Scientist: How does a small protein grip a site where exposed hydrophobic side chains lie among charged groups and bare backbone? The target is a bacterial PEP-utilising enzyme mobile domain-containing protein, and the design is a 94-residue minibinder.

Target: MGKFFGAPPPPSDEPGVLRGAAGSAGSVRGVARVVRSLADAQRLQPGEILVTETTAPAWTPLFASAAAVVTDTGGVLSHCAVVAREYMIPAVVGTAMATAVIPDGATIEVDGAAGVVRILAD

Starting binder: GSSVKVEEEKDSIVITMEAPKKLFRRKHGLLWQVGALGRMVPVIVYPNGEVKVYAEGNKRPMPAIVEKREVDEERKRKKIRVRINKKNILAANQ

Structure prediction before any mutation:
Amino acid sequence: MGKFFGAPPPPSDEPGVLRGAAGSAGSVRGVARVVRSLADAQRLQPGEILVTETTAPAWTPLFASAAAVVTDTGGVLSHCAVVAREYMIPAVVGTAMATAVIPDGATIEVDGAAGVVRILAD
Amino acid sequence: GSSVKVEEEKDSIVITMEAPKKLFRRKHGLLWQVGALGRMVPVIVYPNGEVKVYAEGNKRPMPAIVEKREVDEERKRKKIRVRINKKNILAANQ
Repeated sequence: MGKFFGAPPPPSDEPGVLRGAAGSAGSVRGVARVVRSLADAQRLQPGEILVTETTAPAWTPLFASAAAVVTDTGGVLSHCAVVAREYMIPAVVGTAMATAVIPDGATIEVDGAAGVVRILAD
Repeated sequence: GSSVKVEEEKDSIVITMEAPKKLFRRKHGLLWQVGALGRMVPVIVYPNGEVKVYAEGNKRPMPAIVEKREVDEERKRKKIRVRINKKNILAANQ
């Protein structure tokens, strides 16, 4: 076992890639808006991508404005994933770190089927 | 291309990241999702040379030492070598 461990979930040599679970299929590019609380939710503009820790029923109106949703927590049966499918927008959930590593205002691409978020050049 | 090399030592993990030099100029930083000790260890390298290293499940960066920054001007590539303590990777999930 030299100096390298066995495989974690497959890392990508491609920089700028964040992985999670496939919450809702679809692919979209847009501006990331990192929203940490419902009081902060008014910062989300129509067509932006909602990046948040988790969602709950009080957050549901934001899905009508969002182009996609990315969350730190949750799985394919989470509130976020279920609602994103109902609104037919892409979602990547369970990234663990999206709110910490995705810069607010950056252009990102959400591939909901692959469970991948790409942070694009600004 | 880009590449990542992960080396384990007794108490440390050493991460070496290499990519075209121009990619390190992204103002939002350049994110690498690195695997170590069975965990995902995100790393962000900023144009000013600052590096932030995270452990899966912990949104605050851990202490990290940037040991080497190399630029190969002929090949237009940059390499960065970073050292972190294993305890910070393992403790983040507790």

Colleague: It has to cover the greasy parts while giving buried polar groups a partner. All structures and binding effects here are a prediction model's presumably reasonable guesses, not measurements.

Scientist: The first step changes the binder's Lys22 to Ser.

Colleague: That is expected to help, and it becomes the current lead. Neither residue, in the first helix, keeps steady contact with the target, so the interface doesn't explain the gain.

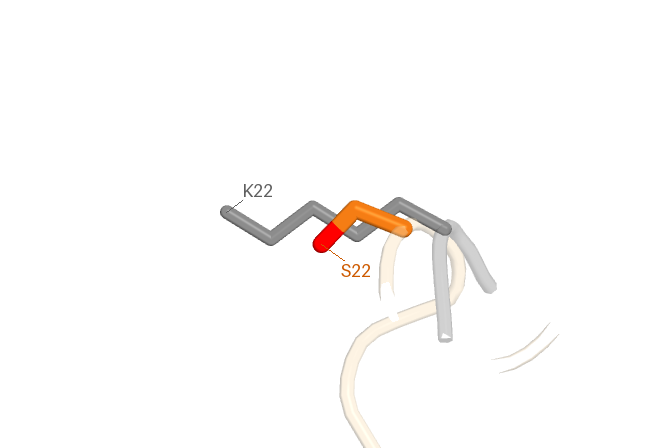
Lys22 to Ser, with the old side chain gray and the new orange; target residues, blue in the close-ups, are too distant to appear here. Each close-up shows one of several predicted models, with close polar atoms joined by dashes; the discussion ignores those that don't recur across predictions.

Scientist: What about Gln33 to Lys?

Colleague: Computed binding goes down sharply. Gln33, in the third strand, lies against the target's Leu18 and hydrogen-bonds to the backbone of Ser12 and Arg19. With Lys, the model cannot place the binder reliably. Perhaps a neutral amide, which both donates and accepts hydrogen bonds, suits this spot better than a charge.

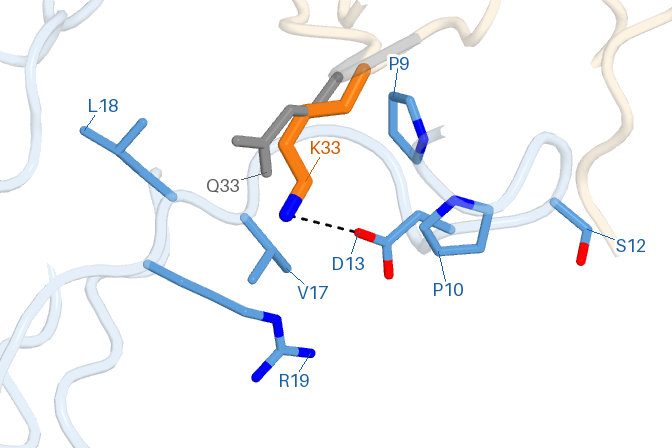
Gln33 to Lys, near target residues Ser12, Leu18 and Arg19.

Scientist: And Ser2 to Gly, Arg26 to Leu and His28 to Lys together?

Colleague: That design is far less likely to bind, by the model, and its position is uncertain. In the current lead, these loop residues all meet the target: Ser2 at Pro15, Arg26 at Ile119 and Ala121, and His28 at Pro103, Ala106 and Asp122. No single edit can be blamed.

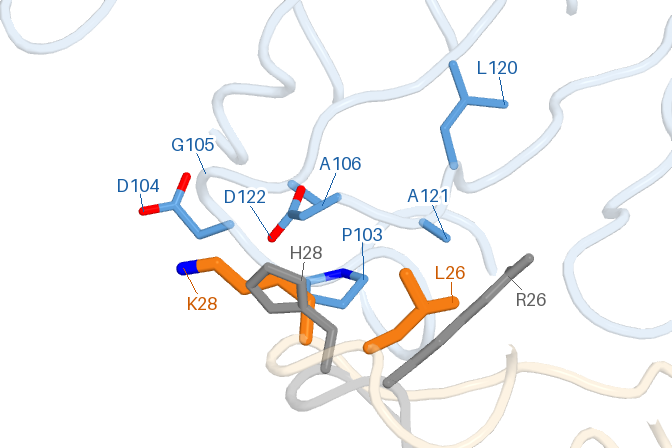
Arg26 to Leu and His28 to Lys, with target residues Pro103, Ala106, Ala121 and Asp122.

Scientist: How does Ala55 to Met fare?

Colleague: It is expected to hurt. Either side chain, on the fifth strand, only grazes the target's Met97. The extra bulk adds no contact, and the reason for the loss is unclear.

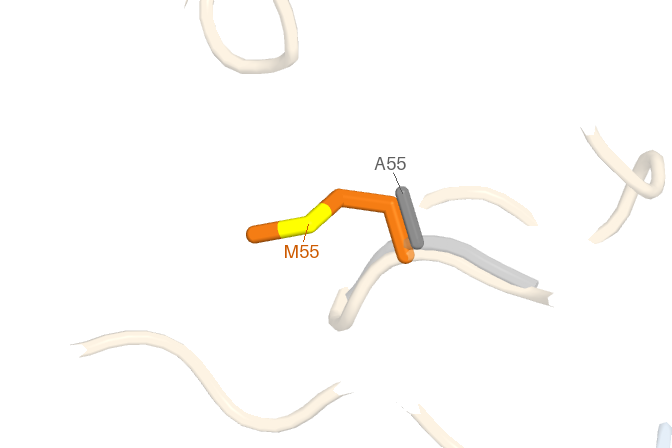
Ala55 to Met, with no target residue near enough to draw.

Scientist: Now Leu31 to Gly?

Colleague: Computed binding falls a long way, and no dependable pose emerges. Leu31, in the third strand, pairs its backbone with the target's Gly16 and nestles against Val101 and Ile119. Gly probably both uncovers that hydrophobic surface and loosens the strand.

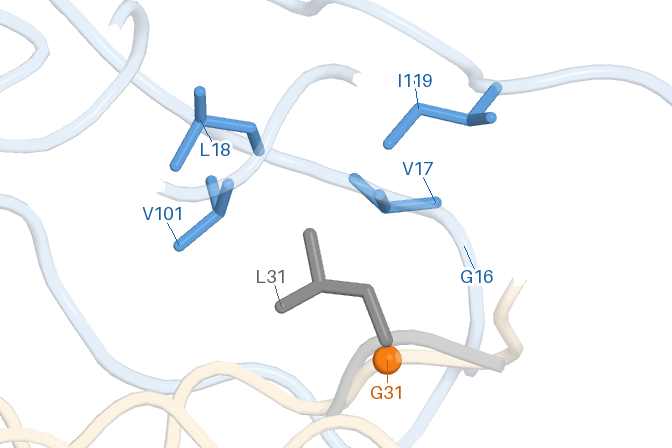
Leu31 to Gly, overlaid on the earlier pose, with target residues Gly16, Val101 and Ile119.

Scientist: What happens with Arg26 to Lys?

Colleague: The binder is less likely to bind, by the model, and its placement becomes uncertain. Arg26 hydrogen-bonds to the backbone of the target's Ile119 and rests on Ala121. Lys keeps the charge, so Arg's reach and flat guanidinium group may be what matter.

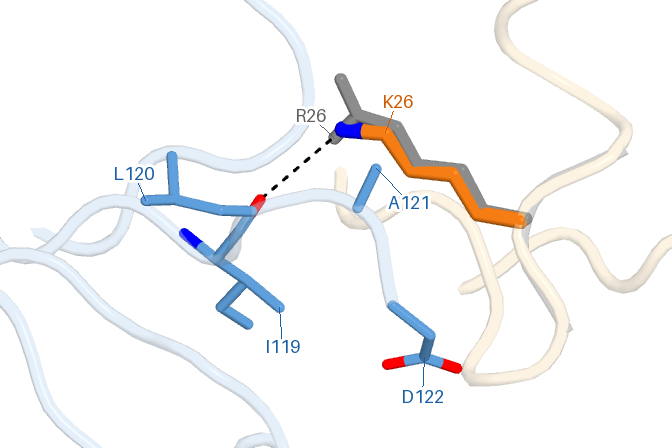
Arg26 to Lys, beside target residues Ile119 and Ala121.

Scientist: And its neighbour, Arg25 to Asn?

Colleague: Computed binding goes up, so the edit joins the current lead. Neither residue at this helix position holds on to the target, but the binder's His28 gains a hydrogen bond to the target's Leu120 backbone. The benefit may be indirect, through the loop's positioning.

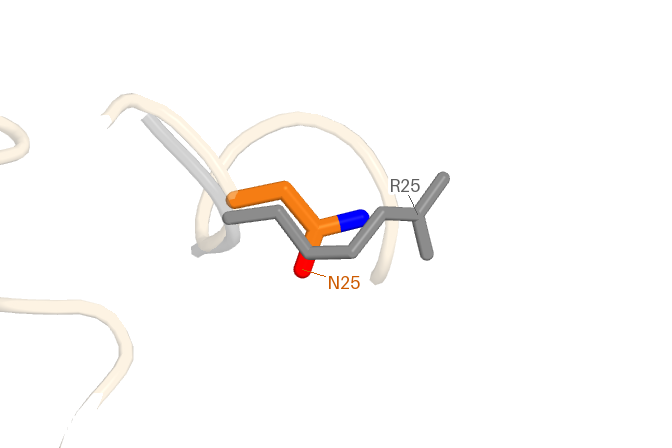
Arg25 to Asn, with no target residue within drawing range.

Scientist: What does Gly35 to Glu do?

Colleague: Computed binding stays about level, and the current lead stands. Both residues, in the third strand, merely brush the target's Pro11. The binder's Gln33 loses its backbone bond to the target's Ser12, apparently at little cost.

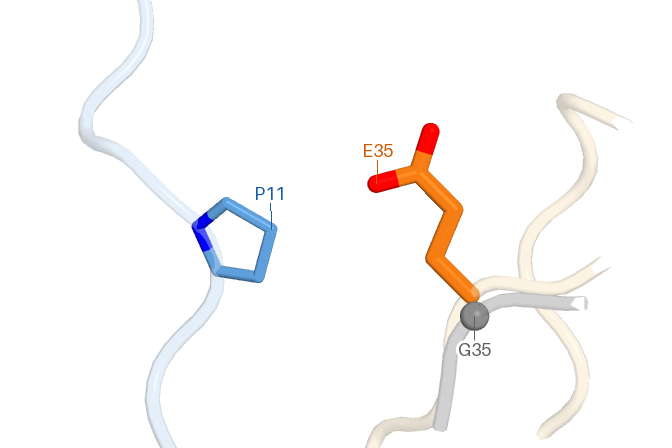
Gly35 to Glu, near the target's Pro11.

Scientist: Next is His28 to Tyr.

Colleague: This is expected to hurt. Tyr keeps the target's Pro103 and reaches Ala106, but gives up the Asp122 contact and the Leu120 hydrogen bond. The binder's Lys27 also loses its backbone bond to Asp122. The larger ring may push this loop out of place.

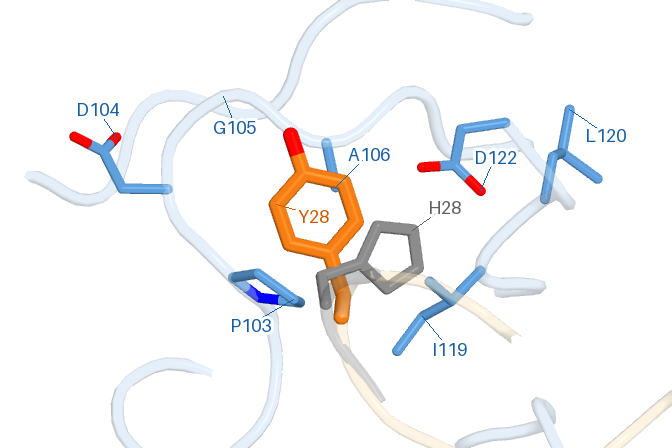
His28 to Tyr, among target residues Pro103, Ala106, Leu120 and Asp122.

Scientist: How about Pro42 to Tyr?

Colleague: The model makes this more likely to bind, and it becomes the current lead. Pro42, in the fourth strand, touches the target's Met97 and Val101. Tyr keeps both and extends to Leu18, which the binder's Gln33 stops touching. An aromatic ring plausibly covers this hydrophobic patch more fully, and removing proline may also suit the strand.

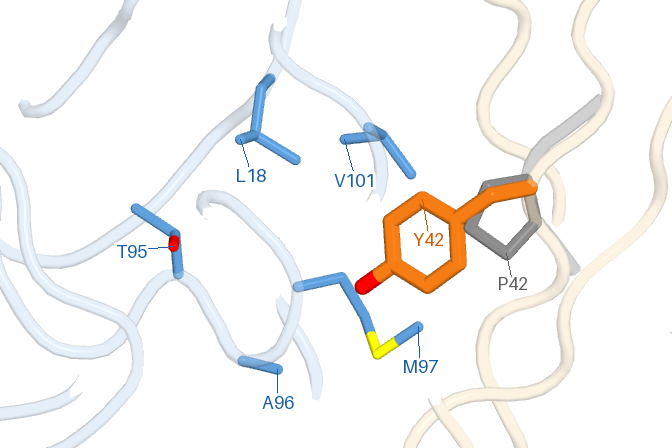
Pro42 to Tyr, facing target residues Leu18, Met97 and Val101.

Scientist: Suppose we combine Phe24 to Tyr, His28 to Tyr and Glu73 to Lys?

Colleague: Computed binding goes down. Helix position 24 and loop position 73 have no lasting target contact before or after. Tyr28 again trades the target's Leu120 and Asp122 for Ala106, and also meets Gly105. Its earlier result alone makes it the likeliest cause.

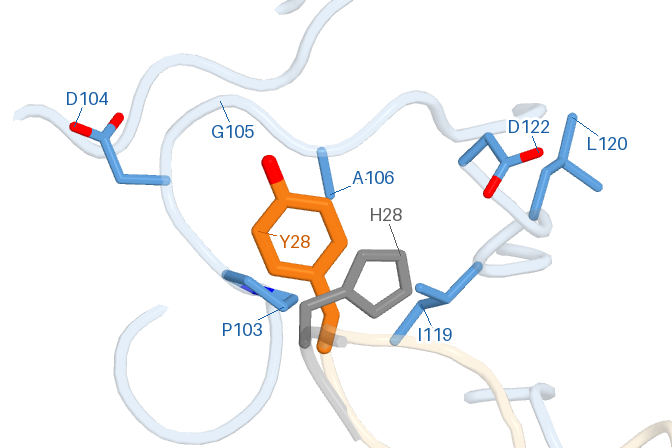
His28 to Tyr, with target residues Pro103, Gly105, Ala106, Leu120 and Asp122.

Scientist: What about Glu8 to Asp?

Colleague: It is expected to make little difference, so it isn't kept. This first-strand position retains its charge, and neither side chain steadily engages the target.

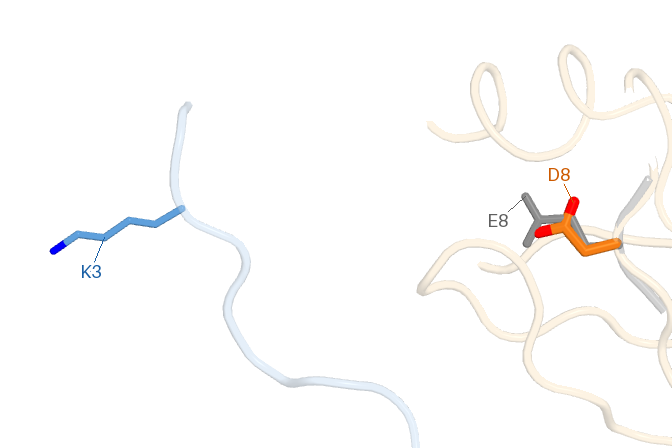
Glu8 to Asp, with the target's Lys3.

Scientist: And Phe24 to Tyr, Gly35 to Glu and Met40 to Asn?

Colleague: Together they are expected to help, and all three enter the current lead. Position 24 stays off the target, position 35 leaves Pro11, and position 40, in the fourth strand, lets go of Pro8 and Pro9. Meanwhile, the binder's Leu31 gains the target's Leu18. Releasing the proline-rich stretch might let the binder settle better, but no individual edit earns the credit.

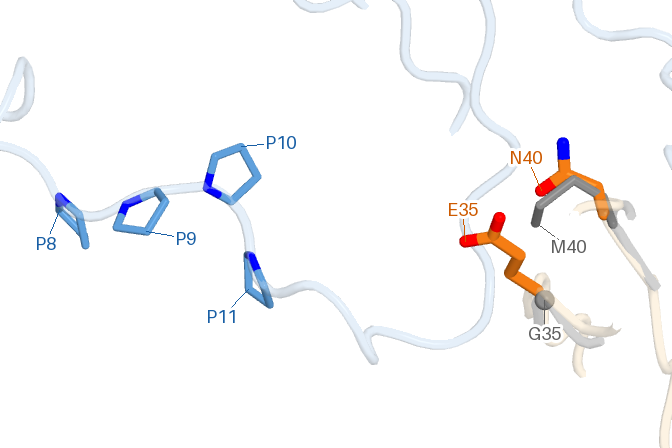
Met40 to Asn and Gly35 to Glu, alongside target residues Pro8 to Pro11.

Scientist: Then His28 to Lys, Tyr54 to Leu and Asn58 to Leu?

Colleague: Computed binding drops steeply. Lys28 keeps the target's Pro103, adding Ala106 and a hydrogen bond to Asp104's backbone. Loop position 58 skims Met97 either way. In the fifth strand, Tyr54 covers Met97 and Val101, whereas Leu reaches only Met97. That lost coverage could matter, though the edits can't be separated.

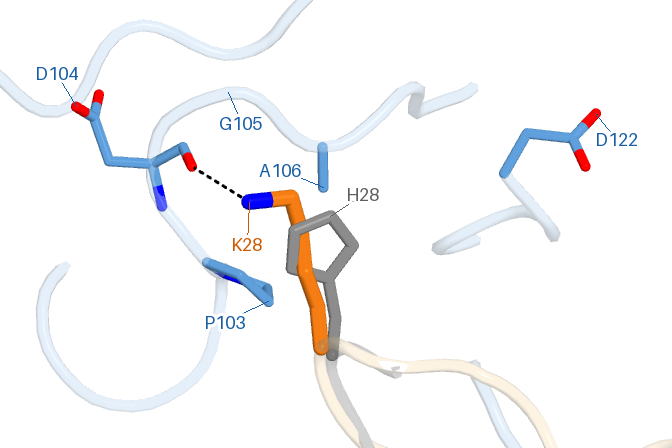
His28 to Lys, near target residues Pro103, Asp104 and Ala106.

Scientist: How does Ser2 to Ala compare?

Colleague: It is about as likely to bind, by the model, and the current lead stays. Both small residues sit against the target's Pro15, so the hydroxyl seems dispensable.

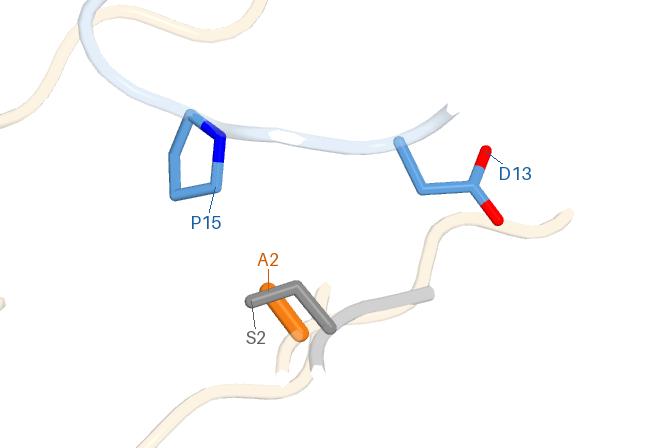
Ser2 to Ala, beside target residues Asp13 and Pro15.

Scientist: And Trp32 to Leu?

Colleague: That is expected to hurt. Trp32, in the third strand, lies on the target's Pro15, while Leu meets Asp13 instead. The binder's Met17 picks up Pro15 and His28 regains its bond to the target's Leu120, but these apparently cannot replace a broad aromatic face against proline.

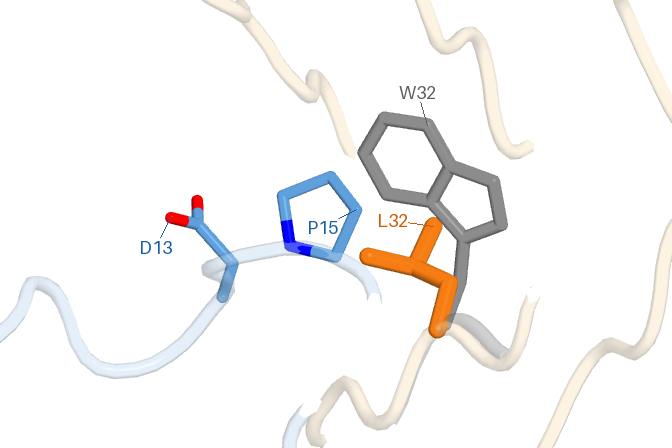
Trp32 to Leu, with target residues Asp13 and Pro15.

Scientist: Which design comes out best overall?

Colleague: The one carrying Lys22 to Ser, Phe24 to Tyr, Arg25 to Asn, Gly35 to Glu, Met40 to Asn and Pro42 to Tyr. By the model, it is far more likely to bind than the start, with a confidently predicted interface.

Final binder: GSSVKVEEEKDSIVITMEAPKSLYNRKHGLLWQVEALGRNVYVIVYPNGEVKVYAEGNKRPMPAIVEKREVDEERKRKKIRVRINKKNILAANQ

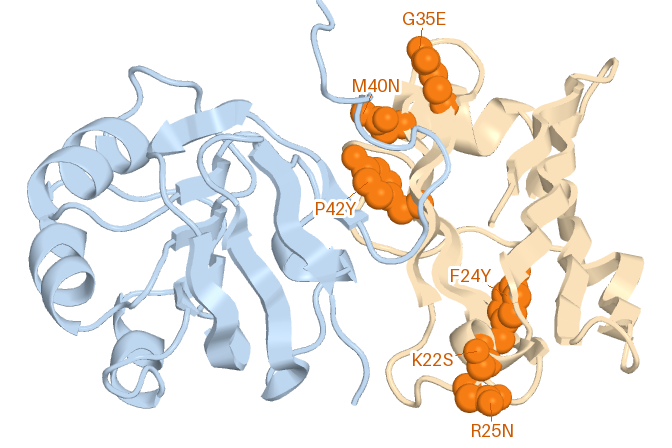
The final complex, with the target pale blue, the binder pale orange and the changed side chains as orange spheres.

Scientist: So what does this target want from a binder?

Colleague: The predictions favor hydrophobic cover over the target's Leu18, Met97, Val101 and Ile119, shared among the binder's Leu31, Tyr42, Ile44 and Tyr54, with Trp32's ring on Pro15. Tyr42 also hydrogen-bonds to the target's Thr95 backbone.

Around that patch, they favor partners for exposed target backbone: the binder's Leu31 for Gly16, Gln33 for Arg19, and Arg26 for Ile119. His28 is best left against the target's Pro103. The binder's Lys59 forms salt bridges with the target's Glu53 and Asp72, although no step tests it.

The predictions argue against shrinking Leu31 or Trp32, putting Lys at 26 or 33, and enlarging His28 to Tyr or Ala55 to Met. Contact with the target's Pro8 to Pro11 appears optional.